# Designing a nanobody against a sigma-70 region 2 domain protein

How can a binder cover exposed aromatic and aliphatic side chains while satisfying the charged groups among them? That is the problem posed by this largely helical site on a bacterial RNA polymerase sigma-70 region 2 domain-containing protein. The binder is a 121-residue nanobody. All structures and binding effects here are computed predictions, not laboratory measurements.

Target sequence: MKIDIQDKELKNYLVTLYFSDDLNETENNFILKNYIQNKDEKERKEKEKILIEGNLKKVINVAIKYRTPELNLIELIREGNKGLIYAVKNWTPDISENFTNYIYWNIEGFILNYIIKKEKELEKK

Starting nanobody: QVQLVESGGGLVQAGGSLRLSCAASGRDFRIPPMGWFRQAPGKEREFVAVVNWVINLTDYAHSVKGRFTISRDNAKNTVYLQMNSLKPEDTAVYYCAVLVLLRGLRLLEYWGQGTQVTVSS

A model of the two together, with the target as the first chain:
């Protein structure tokens, strides 16, 4: 197996996340209750960080399903992470009644948008 | 290219059930979310249900929640819509689609030709 910058970056990222939490629906909902109701900007930012970091493993689980020889996993993870961050920053009860489902849809949506763009680039050559 | 073929439509009395099928065929089945839309005469096409491949996550329009169930057989590349407790308001042409859900926007790539569902009172 060749070691390159992308393989090393992926390996380091996965090791970092191996011992981290993966928040379930109940845990996410508990943090969301405190996040939505909290008027303190500093505390809101801290809850936002917990929600993002606590769901990073979900991004990996989605990204792995889309990996191919042509689609580097670390690139898919980066795009999925953007989807997760977007979802956490923009979720409200009016947009979706289920926060955990909302993050999954956005994670997948960002990954698929990237795949569509990549496929168009490859077709040009 | 991806081809979508719907089947299972027909005439049914109110309170009855139908099961729609949508078979996907084509060259590459790293398949995005698949779902169902419907269009009644004189109305715009509306979302009904969607399921993704990666974790079988589903979503439903409020008007069908609890009555309709979407499911997916990844081995057959087929999506099903089980429609129970049918109402005359469910009368429409039902379309299968491959879609991407991004920021609440649905990016649609492929549509089937549709199957008629008629619910009589």
């Amino acid at each position: 197996m060749k070691i390159d910058i992308q393989d090393k970056e992926l390996k380091n990222y996965l090791v970092t996340l191996y011992f981290s939490d993966d928040l379930n629906e109940t845990e996410n909902n508990f943090i969301l209750k405190n996040y939505i109701q909290n008027k303190d900007e500093k505390e809101r930012k801290e809850k936002e960080k917990i929600l993002i970091e606590g769901n990073l493993k979900k991004v990996i689980n989605v990204a792995i399903k889309y990996r191919t020889p042509e689609l580097n996993l670390i690139e898919l993870i980066r795009e999925g992470n953007k989807g997760l961050i977007y979802a956490v920053k923009n979720w409200t009860p009016d947009i979706s009644e289920n926060f955990t489902n909302y993050i999954y849809w956005n994670i997948e949506g960002f990954i698929l948008n990237y795949i569509i763009k990549k496929e168009k680039e490859l077709e040009k050559k | 290219q991806v081809q979508l073929v719907e089947s299972g439509g027909g005439l049914v009395q109110a309170g009855g059930s139908l099961r729609l099928s949508c078979a996907a065929s084509g060259r590459d089945f790293r398949i995005p979310p698949m779902g169902w839309f419907r269009q009644a005469p004189g109305k715009e096409r509306e979302f009904v249900a969607v399921v993704n491949w990666v974790i079988n996550l589903t979503d439903y329009a409020h008007s069908v929640k609890g009555r309709f169930t979407i499911s997916r057989d990844n081995a057959k590349n087929t999506v099903y819509l089980q429609m129970n407790s049918l109402k005359p308001e469910d009368t429409a042409v039902y379309y299968c689609a491959v879609l991407v859900l991004l920021r609440g926007l649905r990016l649609l790539e492929y549509w089937g030709q549709g199957t008629q569902v008629t619910v009589s009172s």

Numbering runs sequentially along each chain, without an antibody scheme. Each design mutates the parent sequence, meaning the best one so far, and is compared with it. Mutations are always in the nanobody, whose binding loops are CDR1, CDR2 and CDR3.

## The helix bearing target W105, E108 and L112

Problem: In which direction does P32I move predicted binding?

Solution: Sharply downward. In the parent, P32 of CDR1 rests against target L112. With isoleucine, the model finds no reliable placement for the nanobody, so there are no new contacts to interpret. This parent may depend on proline's rigidity to position the loop.

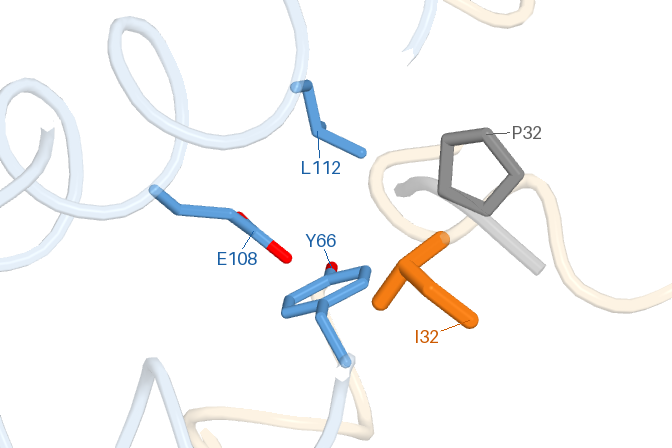
P32I with target Y66, E108 and L112; the old side chain is gray, the new one orange and the target's residues blue. Here and below, any dashes link polar atoms that lie close in one sampled model; the text goes by what most predictions agree on, which may be fewer bonds.

Problem: Could N52S boost predicted affinity?

Solution: No, it is expected to reduce it greatly. N52 in CDR2 lies against target W105 and E108 and hydrogen-bonds to the glutamate. The serine design yields no trustworthy complex. Perhaps the shorter side chain cannot keep that bond as this parent sits on the target.

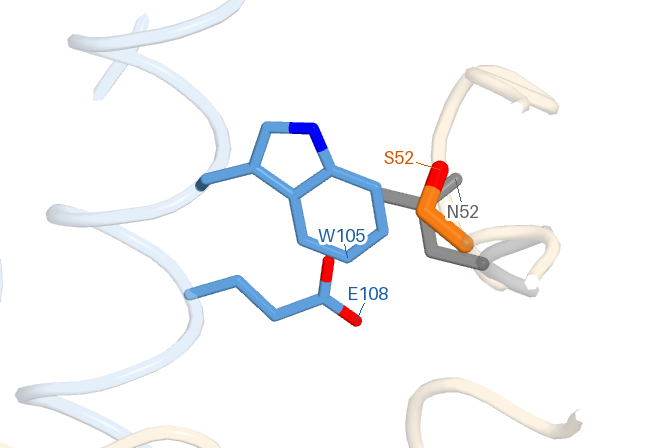
N52S with target W105 and E108.

Problem: Is the P33R design predicted to be a poorer binder than its parent?

Solution: No, it is predicted to be better. P33 in CDR1 touches target W105, E108 and L112. Arginine keeps the tryptophan contact and forms a salt bridge with target E108, plausibly a good match for a ring beside a negative charge.

The nanobody also shifts. Its R30 gains hydrogen bonds to the backbone of target K65 and R67, and its P32 meets target Y66, while CDR3 gives up contacts with target W105, F110 and L112. The benefit may therefore extend beyond the salt bridge. P33R is carried forward.

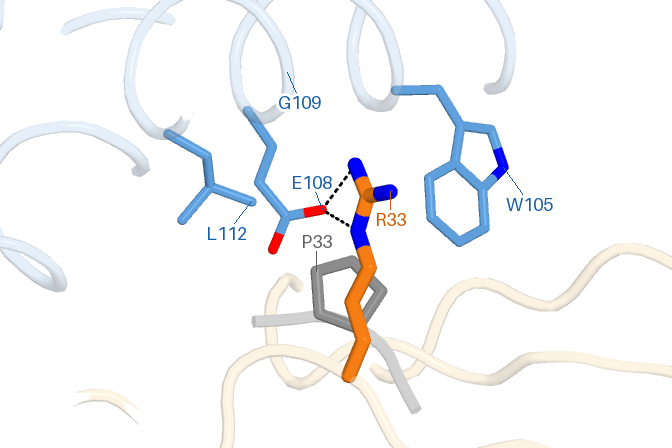
P33R with target W105, E108, G109 and L112.

Problem: Suppose N52S is swapped into the parent carrying R33. Is that an upgrade?

Solution: Yes, a predicted upgrade. Like asparagine, serine contacts target W105 and hydrogen-bonds to E108, though it no longer presses against the glutamate. Binder L57 also gains contact with target Y104. Only P33R separates this design from the earlier N52S design, so a compact hydrogen-bond donor seems to fit once arginine shares the carboxylate. N52S joins the parent sequence.

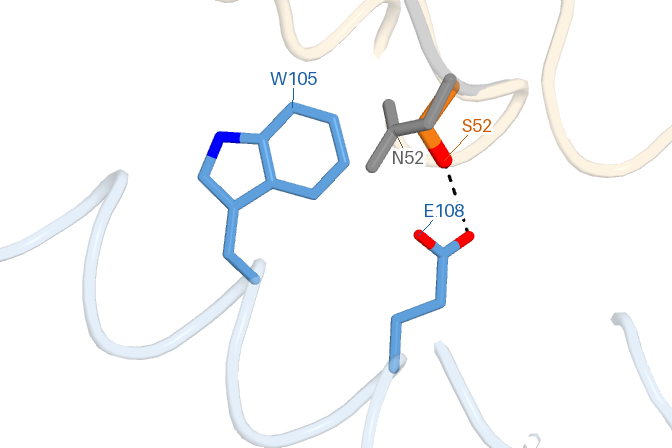
N52S with target W105 and E108.

## Around target Y66 and I116

Problem: What is the expected effect of P32H on binding?

Solution: It is expected to diminish binding severely. Binder P32 now leans on target Y66, and histidine keeps that contact while adding a hydrogen bond to it. However, binder W53 loses its own bond to that tyrosine and its contact with target K65, binder V54 engages both residues instead, and binder R30 loses its bond to target R67. Partly burying a polar ring may cost more than the new bond repays.

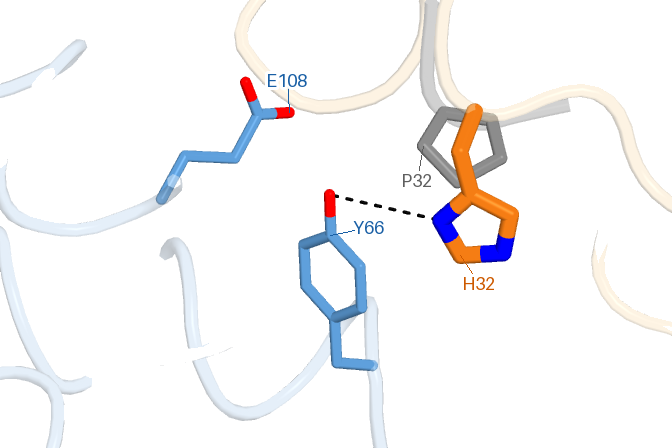
P32H with target Y66 and E108.

Problem: Which is predicted to bind more tightly, the L107F design or the parent?

Solution: The parent, by a wide margin. L107 in CDR3 nestles against target L112 and I116. Phenylalanine keeps both, reaches target I115 and adds a backbone hydrogen bond to target E119. These contacts do not explain the loss, though a rigid ring may fit this aliphatic patch less comfortably than leucine.

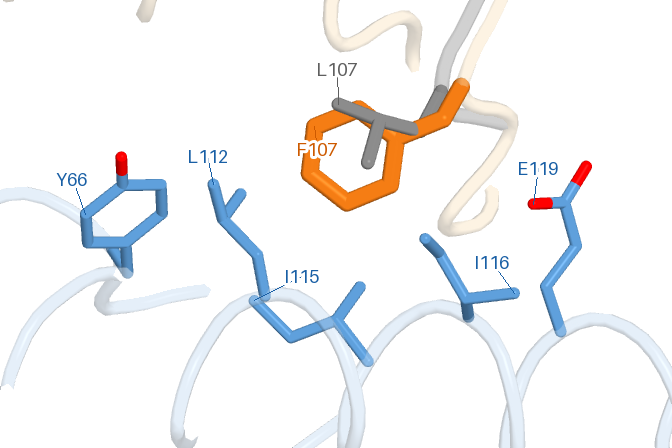
L107F with target Y66, L112, I115, I116 and E119.

Problem: Which way does modelled binding move with R30Q?

Solution: Steeply downward. R30 in CDR1 hydrogen-bonds to the backbone of target K65 and R67, whereas glutamine makes no lasting contact. Binder V54 also replaces W53 against target K65 and Y66. Arginine's length and multiple donor groups probably let it reach backbone carbonyls that glutamine cannot.

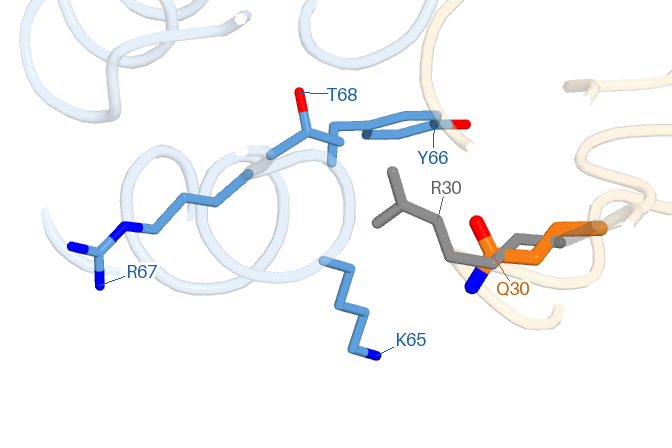
R30Q with target K65, Y66, R67 and T68.

## Beside target W105 and E70

Problem: Could T58I strengthen binding in the model?

Solution: No, it is predicted to weaken it. T58 in CDR2 only grazes target N101 and W105, and isoleucine grazes just the tryptophan. Binder R30, W53 and V54 rearrange as they do with P32H. With so little direct contact, the cause is unclear, but removing the hydroxyl may alter the loop's shape.

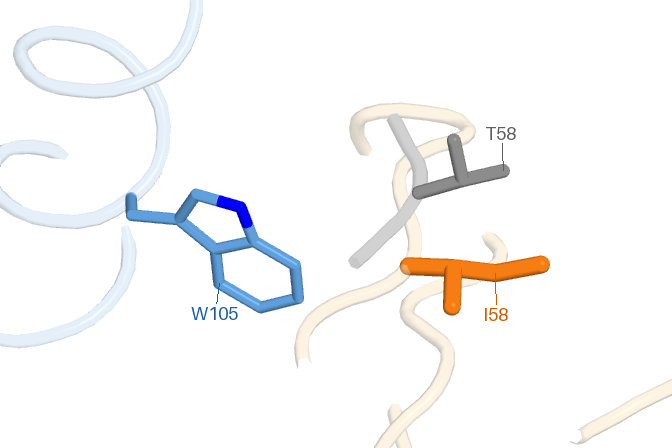
T58I with target W105.

Problem: Is the D59S design a poorer predicted binder than the parent?

Solution: No, it is about equivalent. Aspartate and serine both lie against target W105 from this CDR2 position, suggesting that the contact does not need a negative charge. The parent sequence keeps D59.

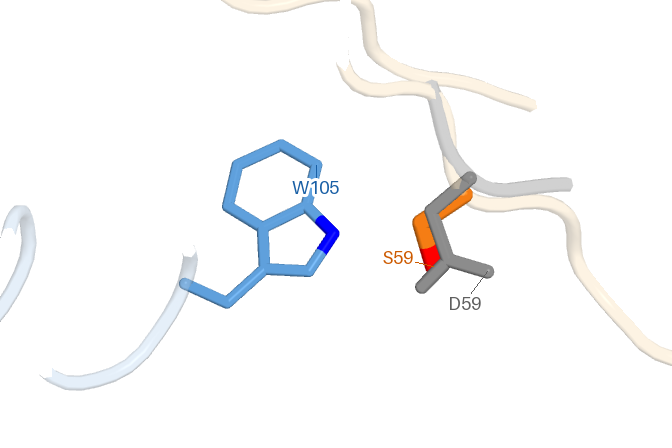
D59S with target W105.

Problem: Would swapping in G104S be an upgrade?

Solution: No, a predicted downgrade. G104 in CDR3 brushes target E70 and E119, while serine finds no stable partner. The same rearrangement of binder R30, W53 and V54 appears. Glycine allows backbone angles that other residues disfavor, and this loop may need that freedom.

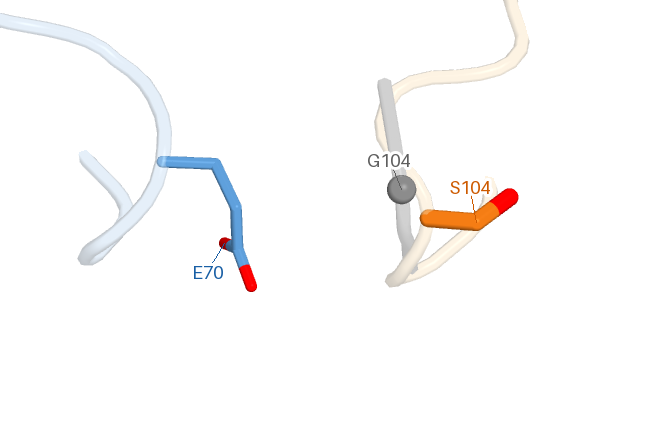
G104S with target E70.

## The helical face from target N101 to L112

Problem: What should we expect L99N to do to binding?

Solution: It is expected to diminish it greatly. L99 in CDR3 makes a hydrophobic contact with target L112, but asparagine holds no steady contact. Binder R30 and W53 lose interactions too, while V54 and I55 gain some. A polar amide is probably a poor partner for the target's leucine.

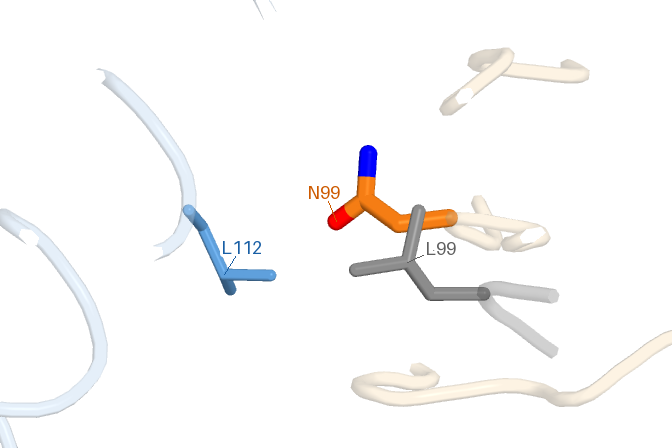
L99N with target L112.

Problem: Compare the L57Y design with the parent: which has the tighter predicted binding?

Solution: The parent, by far. L57 in CDR2 fits against target N101, Y104 and W105. The tyrosine design cannot be placed with confidence, so its contacts are unknown. The space beside the two target rings may accept a leucine but not a longer, rigid side chain.

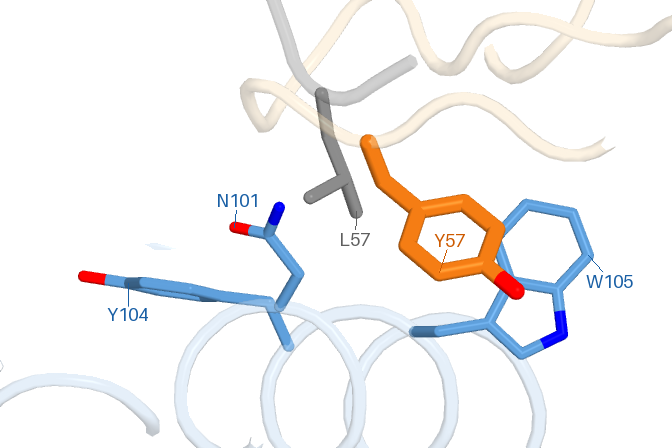
L57Y with target N101, Y104 and W105.

Problem: For S52Y, what is the direction of any predicted change in binding?

Solution: Strongly downward. Tyrosine preserves this CDR2 position's contact with target W105 but loses serine's hydrogen bond to target E108. Binder R33 also leaves target W105, binder L99 leaves target L112, and binder W53 loses its bond to target Y66. The ring likely crowds a spot suited to a small donor.

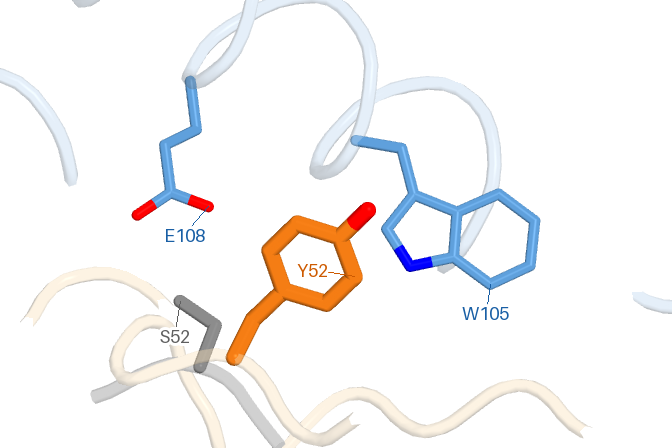
S52Y with target W105 and E108.

Problem: Could I55S raise the computed affinity?

Solution: No, it is predicted to lower it substantially. I55 in CDR2 sits against target Y104, which serine hardly reaches. Other contacts reshuffle: binder P32 gains target L112, for example, while binder L99 loses it and binder D59 loses target W105. The likely cost is the missing nonpolar bulk over the tyrosine ring.

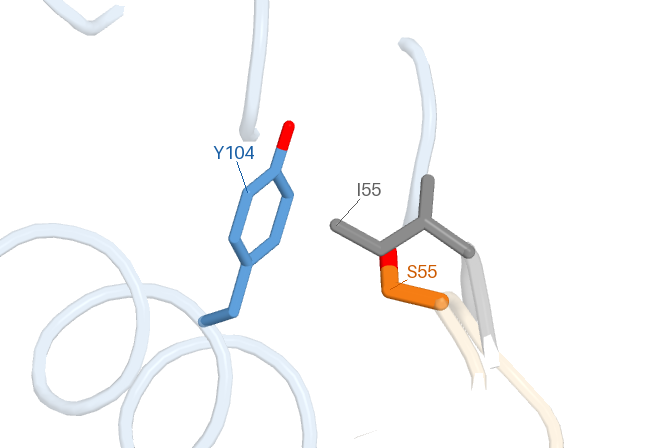
I55S with target Y104.

## The surface spanning target Y66, L112 and I115

Problem: Does the model make the L101V design a poorer binder than the parent?

Solution: Yes, it predicts a much poorer one. L101 in CDR3 lightly touches target Y66 and I115, and valine has no persistent contact. Among other changes, binder R30 and W53 lose hydrogen bonds while R33 gains one to the backbone of target W105. Losing so light a touch hardly explains the result; valine's branching next to the backbone may also disturb the loop.

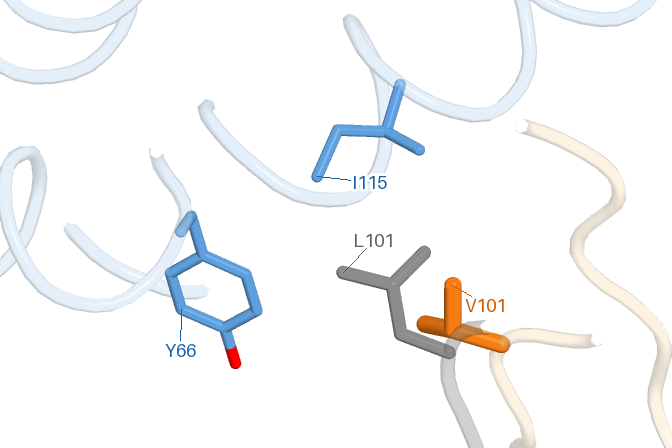
L101V with target Y66 and I115.

Problem: Suppose L101W goes in. Is that an upgrade?

Solution: No, the prediction is more of a wash. Where leucine only skims the surface, tryptophan settles against target Y66, T68, L71 and I115. Meanwhile, binder L105 loses target T68 and I115, and binder R30 loses its bond to target R67. Gains and losses appear to cancel, and the parent keeps L101.

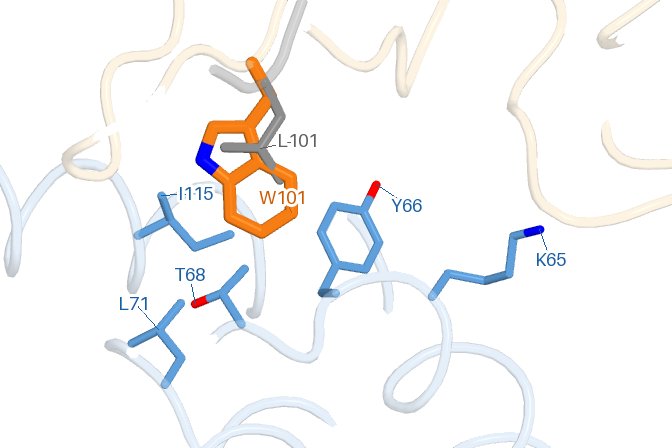
L101W with target K65, Y66, T68, L71 and I115.

Problem: In brief, what is the expected effect of L101M?

Solution: Essentially no change in predicted binding. Methionine makes firmer contact with target I115 than leucine does, with no evident benefit. This position seems to tolerate hydrophobic side chains longer than valine without rewarding extra contact. The parent sequence is unchanged.

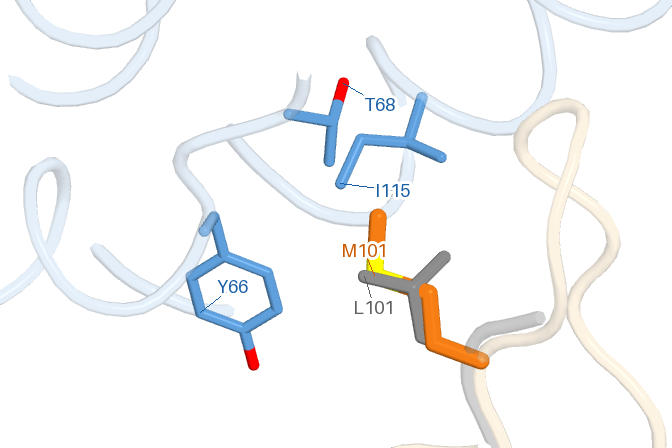
L101M with target Y66, T68 and I115.

Problem: Add P32I to the parent carrying R33 and S52. Which of the two designs is predicted to bind more tightly?

Solution: The P32I design. Proline contacts target Y66, whereas isoleucine spans target Y66 and L112, plausibly joining them in one hydrophobic patch. Binder V54 takes over from W53 at target K65 and Y66, and binder R30 loses its bond to target R67. That rearrangement also accompanies several losing designs, so it cannot by itself explain the outcomes.

P32I is kept. Its opposite effect in the starting sequence points to a dependence on P33R, N52S or both.

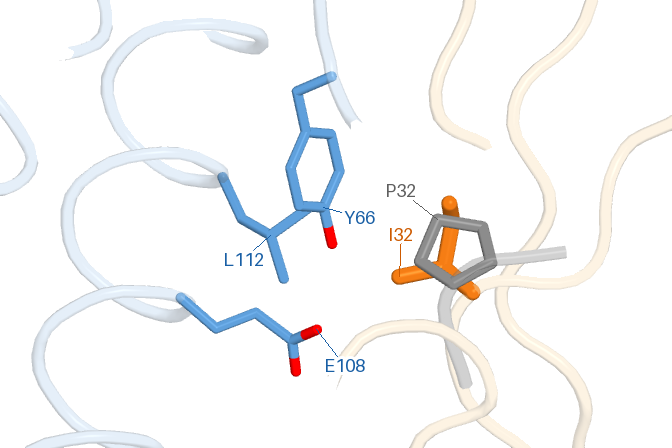
P32I with target Y66, E108 and L112.

## The whole interface

The best design combines P32I, P33R and N52S. It is predicted to bind far better than the starting nanobody, and its interface is modelled with confidence.

Final sequence: QVQLVESGGGLVQAGGSLRLSCAASGRDFRIIRMGWFRQAPGKEREFVAVVSWVINLTDYAHSVKGRFTISRDNAKNTVYLQMNSLKPEDTAVYYCAVLVLLRGLRLLEYWGQGTQVTVSS

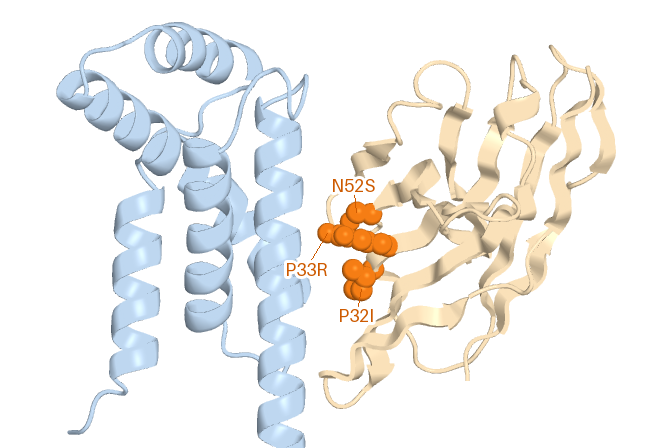
The final complex, with the target pale blue, the binder pale orange and the side chains changed by P32I, P33R and N52S as orange spheres.

At the center of the site, the predictions favor partners that serve target W105 and E108 together: arginine at binder position 33 for a salt bridge and, once it is present, a small hydrogen-bond donor at 52. Binder R30 supplies a long reach to the backbone of target K65.

Around this center they favor aliphatic side chains. With R33 and S52 in place, binder I32 bridges target Y66 and L112. Binder I55 and L57 cover target Y104 and W105, and binder L107 covers target L112 and I116. Binder V50, L105 and R106 also make contacts, and the nanobody's framework K65 forms a salt bridge with target E97, but these positions are untested. There is some latitude at binder position 59, which accepts serine, and at 101, which accepts methionine or tryptophan.

The predictions disfavor the aromatic replacements tried at binder positions 32, 52, 57 and 107, the polar ones at 55 and 99, and glutamine at 30. They also argue against isoleucine at 58, valine at 101 and serine at 104, even though those positions scarcely meet the target. More contacts do not guarantee better predicted binding, and a mutation rejected in one parent can merit another try after its neighbors change.